# Substitutions in a nanobody against a DUF309 protein

Our target was a DUF309 domain-containing protein from Thermoactinomycetaceae.

Target sequence: MTEESRGYPDLYVQFLYYFNILRDYYECHEVLEELWLEEGRDPLWQGLLQIAVGLYHFRNENINGARKLLRVALNKLEPYPARCAGIHLGRLKQDARELLIRLEGFEEAPVRYQDLNIIVLEPELRQRVEALKQEKEGRDDAGR

Starting nanobody, numbered sequentially along its chain: EVQLVESGGGLVQAGGSLRLSCVASGIILGKNLMAWYRQPPGNERDWVATIGKKNTLYADSVKGRFTVSRDNAKNTLYLQMNSLEPEDTATYYCWDADNKIWGQGTLVTVSS

A model of the two together, with the target as the first chain:
């Protein structure tokens, strides 16, 4: 039986590109909100979206906004397994929890903004994200 | 240089209690961000609890039953586990997020 391409939604591939490569959290919000609506409002998509929005707030020095979004996101993501949707969701949750507790103590021990990364486990998904990266870089070289 | 050594695991009946210890050497734990994880047989490591400078976070599955604490005089992180259930059976690991070091683990088996 030939390996069948079980499509991750294009919107999800775009989310991973925006999150891991561009750090464009506005676009992360847009693509995952659309995916969330298309997928019956599965909390997985909203939880991932809220991590991105939390990082957006942190990067813009809105510490209270970052705390709130990360807290809500982690609550939504808690029931999902460590390996989920082709990614290491467990590691993302680990990193987000560590960030959240540091942000809760921010007044006493300020921390500098640092990106979080999503480890993409499934090779096909990783390849699709890389292909999207190459497509976008090719367009930029052509003067877009 | 940093070494974390867990102990206190063992066999316990459902409803029972255990206290796990994580002793650090090569560093002073101080207010390092620390966590407990557990790995059930045949599964991935699951988060249990995180302790920061002034606050803690707990997984929903252990909230109200487990308490993380530290004793800086003994350079030790603790996990008090009460009302244990068979689903708590796992190898428990200590994690120092500041130094990025795992312990070697201690096995907890909860029999029904």
């Amino acid at each position: 039986m030939t390996e069948e391409s079980r499509g991750y939604p294009d919107l999800y591939v775009q989310f991973l590109y925006y999150f891991n490569i561009l750090r464009d959290y506005y676009e992360c919000h847009e693509v995952l909100e659309e995916l969330w609506l298309e997928e019956g409002r599965d909390p997985l998509w909203q939880g991932l979206l809220q991590i991105a929005v939390g990082l957006y707030h942190f990067r813009n020095e809105n510490i209270n906004g970052a705390r709130k979004l990360l807290r809500v996101a982690l609550n939504k993501l808690e029931p999902y397994p460590a390996r989920c949707a082709g990614i290491h969701l467990g590691r993302l949750k680990q990193d987000a929890r560590e960030l959240l507790i540091r942000l809760e103590g921010f007044e006493e021990a300020p921390v500098r903004y640092q990106d979080l990364n999503i480890i993409v486990l499934e090779p096909e998904l990783r390849q699709r994200v890389e292909a999207l990266k190459q497509e976008k870089e090719g367009r930029d070289d052509a003067g877009r | 240089e940093v070494q974390l050594v867990e102990s206190g695991g063992g066999l316990v009946q459902a409803g029972g209690s255990l206290r796990l210890s994580c002793v650090a050497s090569g560093i002073i734990l101080g207010k390092n961000l620390m966590a407990w994880y557990r790995q059930p047989p045949g599964n991935e490591r699951d988060w249990v609890a995180t302790i920061g400078k002034k606050n803690t976070l707990y997984a929903d599955s252990v909230k109200g039953r487990f308490t993380v604490s530290r004793d800086n005089a003994k350079n030790t992180l603790y996990l008090q586990m009460n009302s244990l259930e068979p689903e708590d059976t796992a190898t428990y690991y200590c994690w120092d997020a500041d130094n990025k070091i795992w312990g070697q683990g201690t096995l907890v088996t909860v029999s029904s």

Every structure and binding outcome here was computed, not measured.

## K to F at position 53

We began with K to F at position 53, in the binder's CDR2, where the lysine only grazed the target's A109. Taken on its own, this substitution appeared to favor predicted binding, and the variant became the running best. The new ring rested against the target's E108, perhaps covering the nonpolar stem of that side chain.

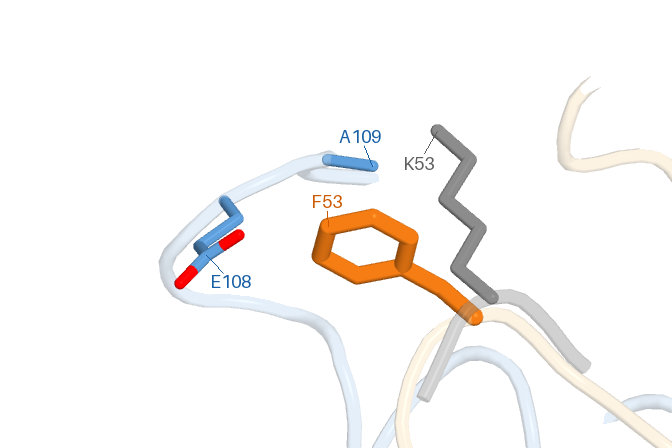
K to F at position 53 near the target's E108 and A109, with the old side chain gray, the new one orange and target residues blue. These views use one predicted model apiece and draw its polar contacts as dashes; the discussion ignores those that don't recur across predictions.

## N to R at 55, A to T at 97, D to S at 98

Next came N to R at position 55, A to T at position 97 and D to S at position 98. The binder's N55 brushed the target's I101 and E104, while in CDR3, A97 lay against the target's E98 and D98 formed a salt bridge with its R102. Following these substitutions, the binder was predicted to bind far less tightly. No reliable pose emerged. Losing the salt bridge may have mattered, but we could not separate the substitutions.

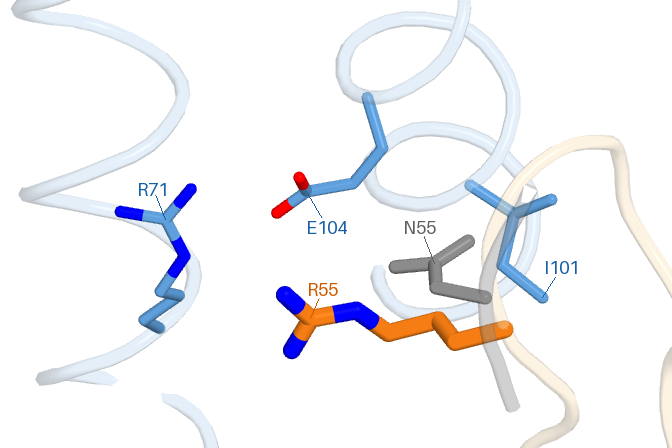
N to R at position 55, with the target's R71, I101 and E104.

## N to P at position 55

The same lightly engaged asparagine then changed alone, N to P at position 55. For this binder, proline was expected to hinder binding severely. The complex could not be modelled with confidence. Proline restricts the backbone and lacks an amide hydrogen, so it may have distorted CDR2.

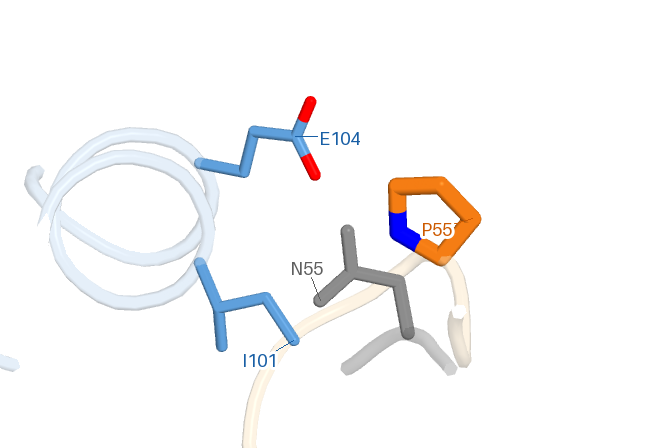
N to P at position 55, laid onto the earlier design's pose beside the target's I101 and E104.

## I to M at 51, A to S at 97, K to D at 100

This variant combined I to M at position 51, A to S at position 97 and K to D at position 100. The binder's I51 skimmed the target's I101, A97 touched its E98, and the binder's K100 formed a salt bridge with that same glutamate. The computed verdict was much weaker binding. No dependable pose was found. An aspartate near the target's E98 could have turned attraction into repulsion, though that substitution was never isolated.

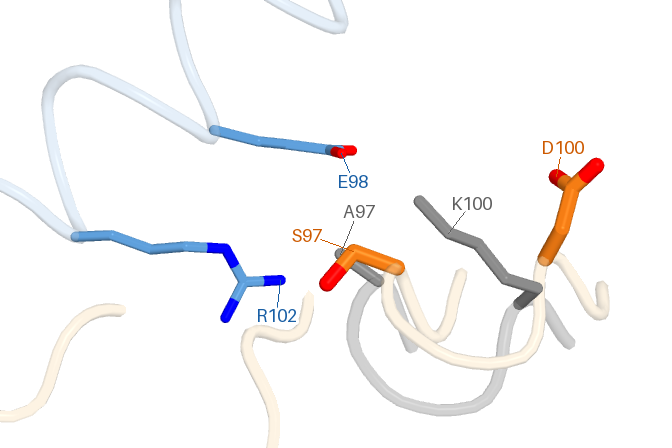
A to S at position 97 and K to D at position 100, laid onto the earlier design's pose near the target's E98 and R102.

## G to W at 52, F to K at 53, N to Y at 55

Back in CDR2 came G to W at position 52, F to K at position 53 and N to Y at position 55. The binder's G52 and N55 had only glancing contact with the target's I101, N55 also brushed E104, and F53 leaned on E108. Bearing these substitutions, the binder was predicted to bind far more strongly, and it became the running best.

W52 now covered the target's I101, R102, G105 and A109. Y55 lay across the target's I101, E104 and G105 and hydrogen-bonded to E108, while the restored K53 made little contact. Glycine has no side chain, so the target's G105 probably left room on its helix for large rings to settle. We could not divide the credit among the substitutions.

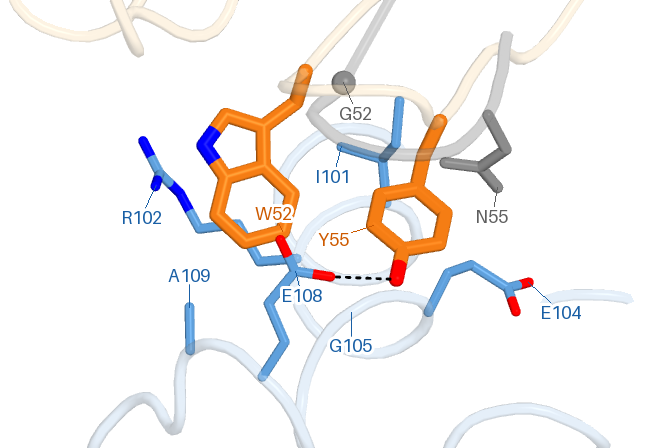
N to Y at position 55 and G to W at position 52, with the target's I101, R102, E104, G105, E108 and A109.

## L to I at 33, Y to M at 55, L to I at 57

Then came L to I at position 33, Y to M at position 55 and L to I at position 57. The binder's L33, in CDR1, met the target's E98, I101 and R102; Y55 held the contacts just described; and L57, in CDR2, touched the target's L100 and I101. Taken together, these substitutions appeared to disfavor predicted binding. I33 kept its partners, but M55 lacked the hydrogen bond to the target's E108, and I57 no longer reached L100. Either loss could have contributed.

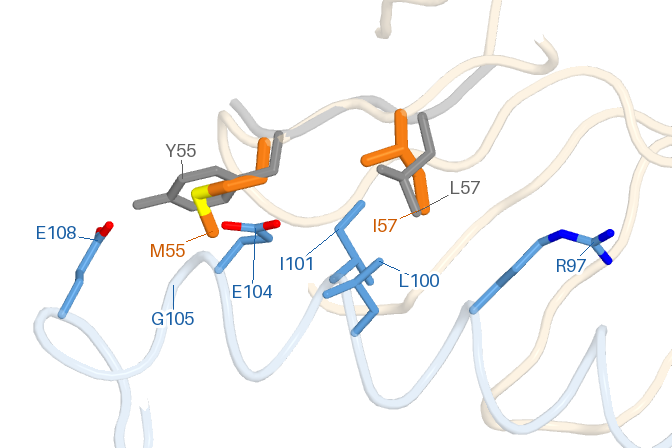
Y to M at position 55 and L to I at position 57, with the target's R97, L100, I101, E104, G105 and E108.

## Y to T at position 55

Y to T at position 55 replaced just the ring that spanned the target's helix from I101 to E108. Following this substitution, the binder was expected to bind far less tightly. Threonine still touched the target's I101 and E104 but lost G105 and the bond to E108. The binder's framework D60 also lost a backbone hydrogen bond to the target's E78. A hydroxyl evidently did not suffice without tyrosine's reach and flat surface.

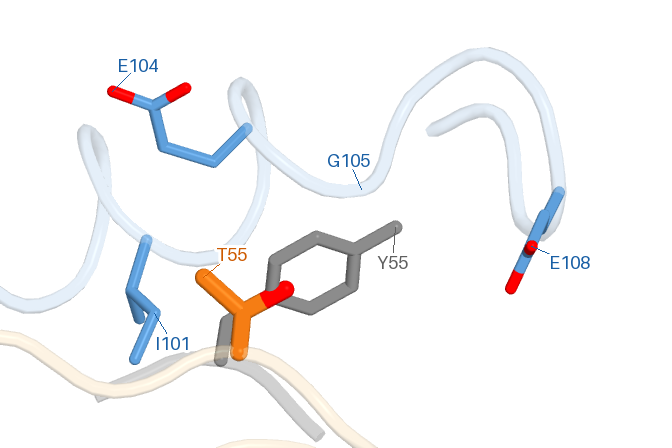
Y to T at position 55, with the target's I101, E104, G105 and E108.

## I to V at position 51

I to V at position 51 shortened a binder side chain that scarcely met the target's I101. For this binder, valine was roughly neutral for predicted binding, and the running best kept isoleucine. Valine made the same faint contact, suggesting that the missing carbon did little at the interface.

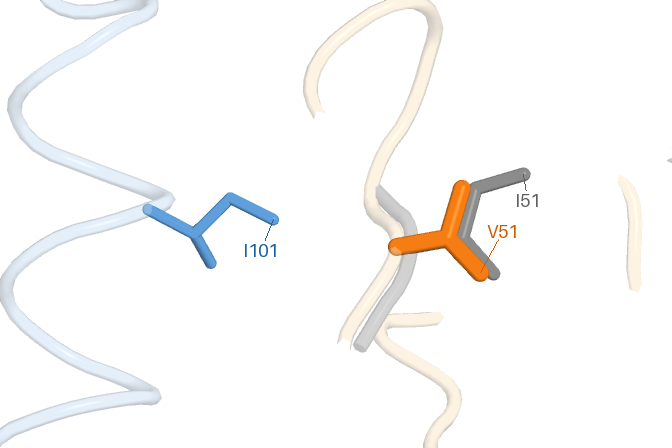
I to V at position 51, with the target's I101.

## L to T at position 57

L to T at position 57 changed the leucine resting on the target's L100 and I101. The computed verdict was that binding worsened. Threonine retained only I101, and the bond between the binder's D60 and the target's E78 disappeared. A short, polar side chain probably covered this hydrophobic patch less well.

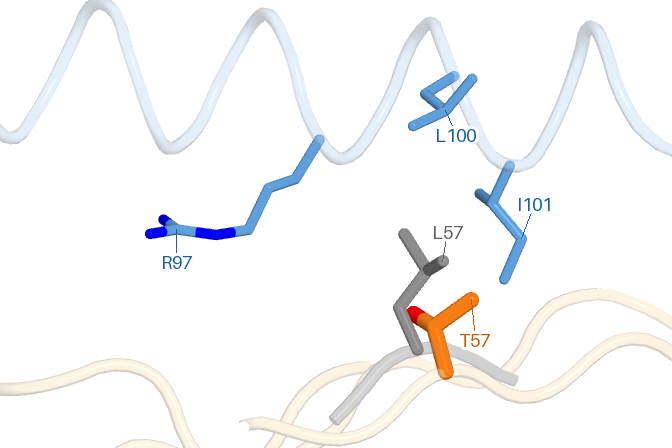
L to T at position 57, with the target's R97, L100 and I101.

## K to Y at position 53

K to Y at position 53 replaced a lysine that brushed the target's E108 and A109. Bearing this substitution, the binder was predicted to bind less strongly. Tyrosine settled against A109, and the contacts offered no clear explanation. Phenylalanine had been favored here before W52 and Y55 arrived, so a ring's value may have depended on its neighbors or on lacking a hydroxyl.

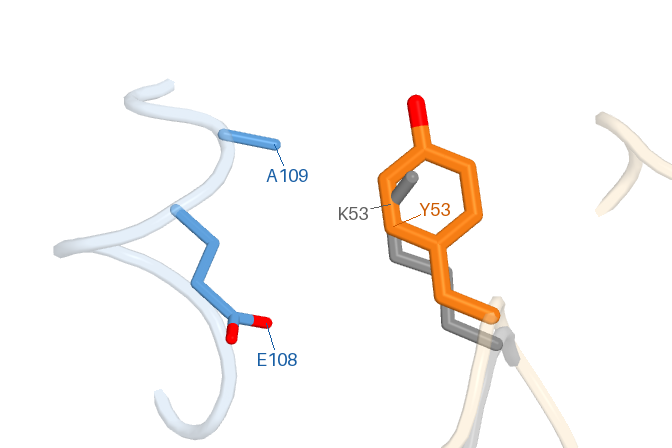
K to Y at position 53, with the target's E108 and A109.

## L to F at position 57

L to F at position 57 put a ring where leucine met the target's L100 and I101. Taken on its own, it appeared to disfavor predicted binding. Phenylalanine kept both partners and also reached the target's E104, so lost contacts were not the explanation. Its shape may simply have fitted less well.

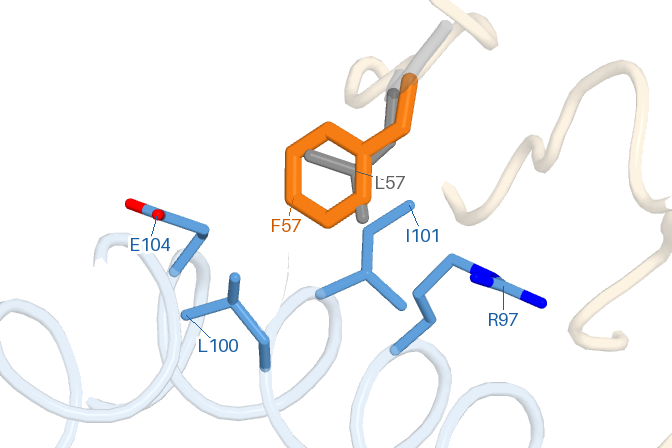
L to F at position 57, with the target's R97, L100, I101 and E104.

## A to K at position 97

In CDR3, A to K at position 97 lengthened the small residue lying against the target's E98. Following this substitution, the binder was expected to bind less tightly. Lysine formed a salt bridge with E98, but the binder's W95 lost its hydrogen bond to that glutamate. The new pairing may have displaced a more useful one.

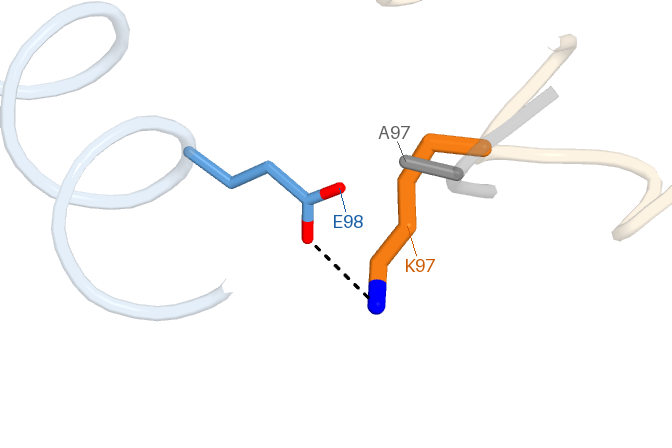
A to K at position 97, with the target's E98.

## L to Y at position 57

L to Y at position 57 again changed the binder's contact with the target's L100 and I101. For this binder, tyrosine was predicted to hinder binding greatly. It touched the target's I101 and E104 but missed L100. The binder's Y55 lost its hold on I101 and E104, and D60 lost its bond to the target's E78. The two tyrosines probably competed for the same surface.

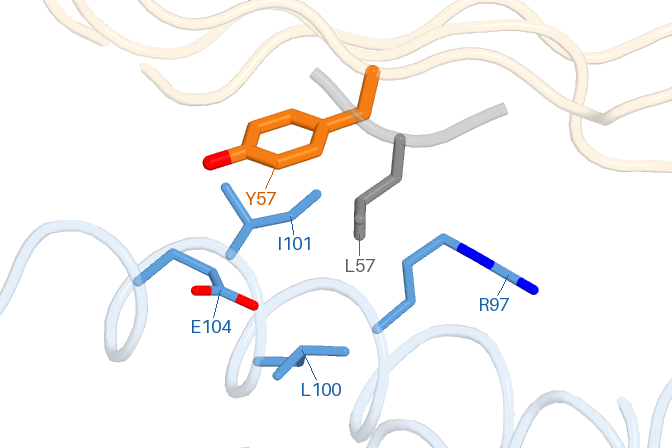
L to Y at position 57, with the target's R97, L100, I101 and E104.

## I to W at 51, W to E at 52, K to A at 54

This variant carried I to W at position 51, W to E at position 52 and K to A at position 54. The binder's I51 and K54 grazed the target's I101 and E108, respectively, while W52 lay broadly along the helix. The computed verdict was far weaker binding. The binder could not be placed reliably. Trading tryptophan for a negative charge near an acidic helix was a plausible cause, but the other substitutions may have shared the blame.

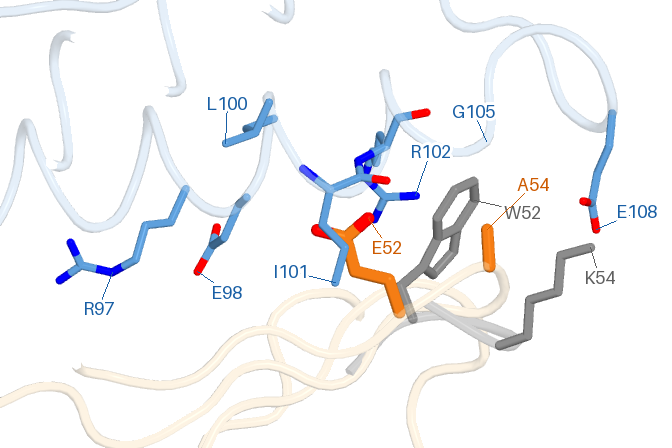
W to E at position 52 and K to A at position 54, laid onto the earlier design's pose with the target's R97, E98, L100, I101, R102, G105 and E108.

## L to A at 33, Y to D at 55, A to G at 97

Next were L to A at position 33, Y to D at position 55 and A to G at position 97. Between them, the old binder residues touched the target's helix from E98 to E108. Bearing these substitutions, the binder was predicted to bind much less strongly. No trustworthy pose resulted. Each substitution removed nonpolar surface, and the aspartate may also have repelled the target's E104 and E108.

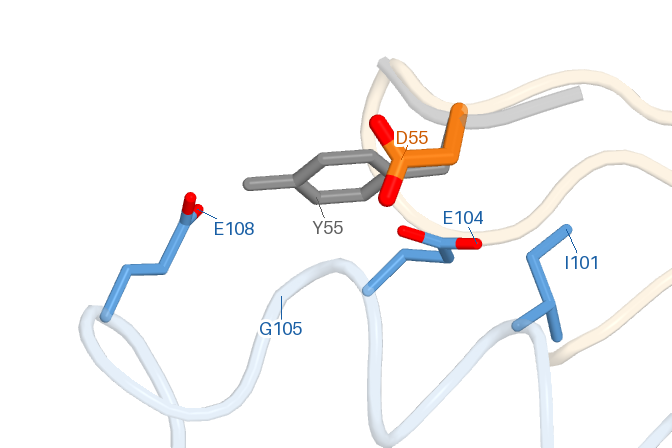
Y to D at position 55, laid onto the earlier design's pose with the target's I101, E104, G105 and E108.

## L to F at position 33

L to F at position 33 enlarged the CDR1 residue nestled among the target's E98, I101 and R102. Taken on its own, it appeared to strongly disfavor predicted binding. With no convincing pose to inspect, we could only suspect that the ring was too bulky.

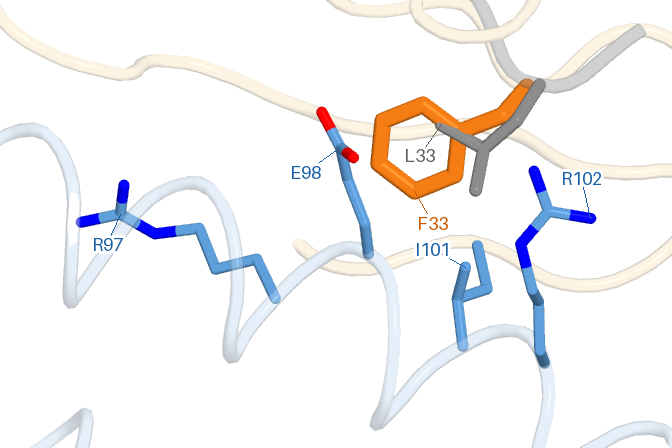
L to F at position 33, with the target's R97, E98, I101 and R102.

## What the predictions favored

The best design overall differed from the start by G to W at position 52 and N to Y at position 55. It had a confidently modelled interface and far better predicted binding.

Final sequence: EVQLVESGGGLVQAGGSLRLSCVASGIILGKNLMAWYRQPPGNERDWVATIWKKYTLYADSVKGRFTVSRDNAKNTLYLQMNSLEPEDTATYYCWDADNKIWGQGTLVTVSS

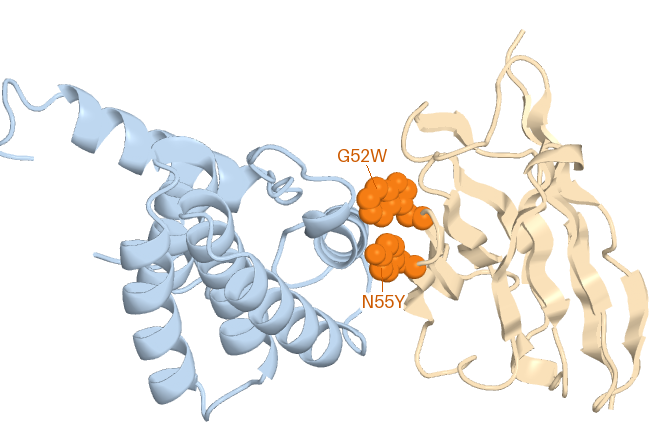
The whole final complex, with the target pale blue, the binder pale orange and side chains that differ from the start as orange spheres.

The predictions favored covering the target's helix around I101 and G105 with large rings: tryptophan at binder position 52, and tyrosine at 55, whose hydroxyl reached the target's E108. They favored leucine at binder positions 33 and 57, flanking the target's I101, with L57 also reaching L100.

In CDR3, they favored a small alanine at 97, leaving W95 to hydrogen-bond with the target's E98, while the binder's D98 paired with the target's R102. The framework's Y37, E44, W47 and D60 met the target's Q94, A82, R97 and E78, respectively, although those binder positions were never varied.

The predictions argued against rings at binder positions 33 and 57, threonine at 55 or 57, proline at 55, lysine at 97 and tyrosine at 53. New negative charges near the target's glutamates also looked unfavorable, though they appeared only alongside other substitutions.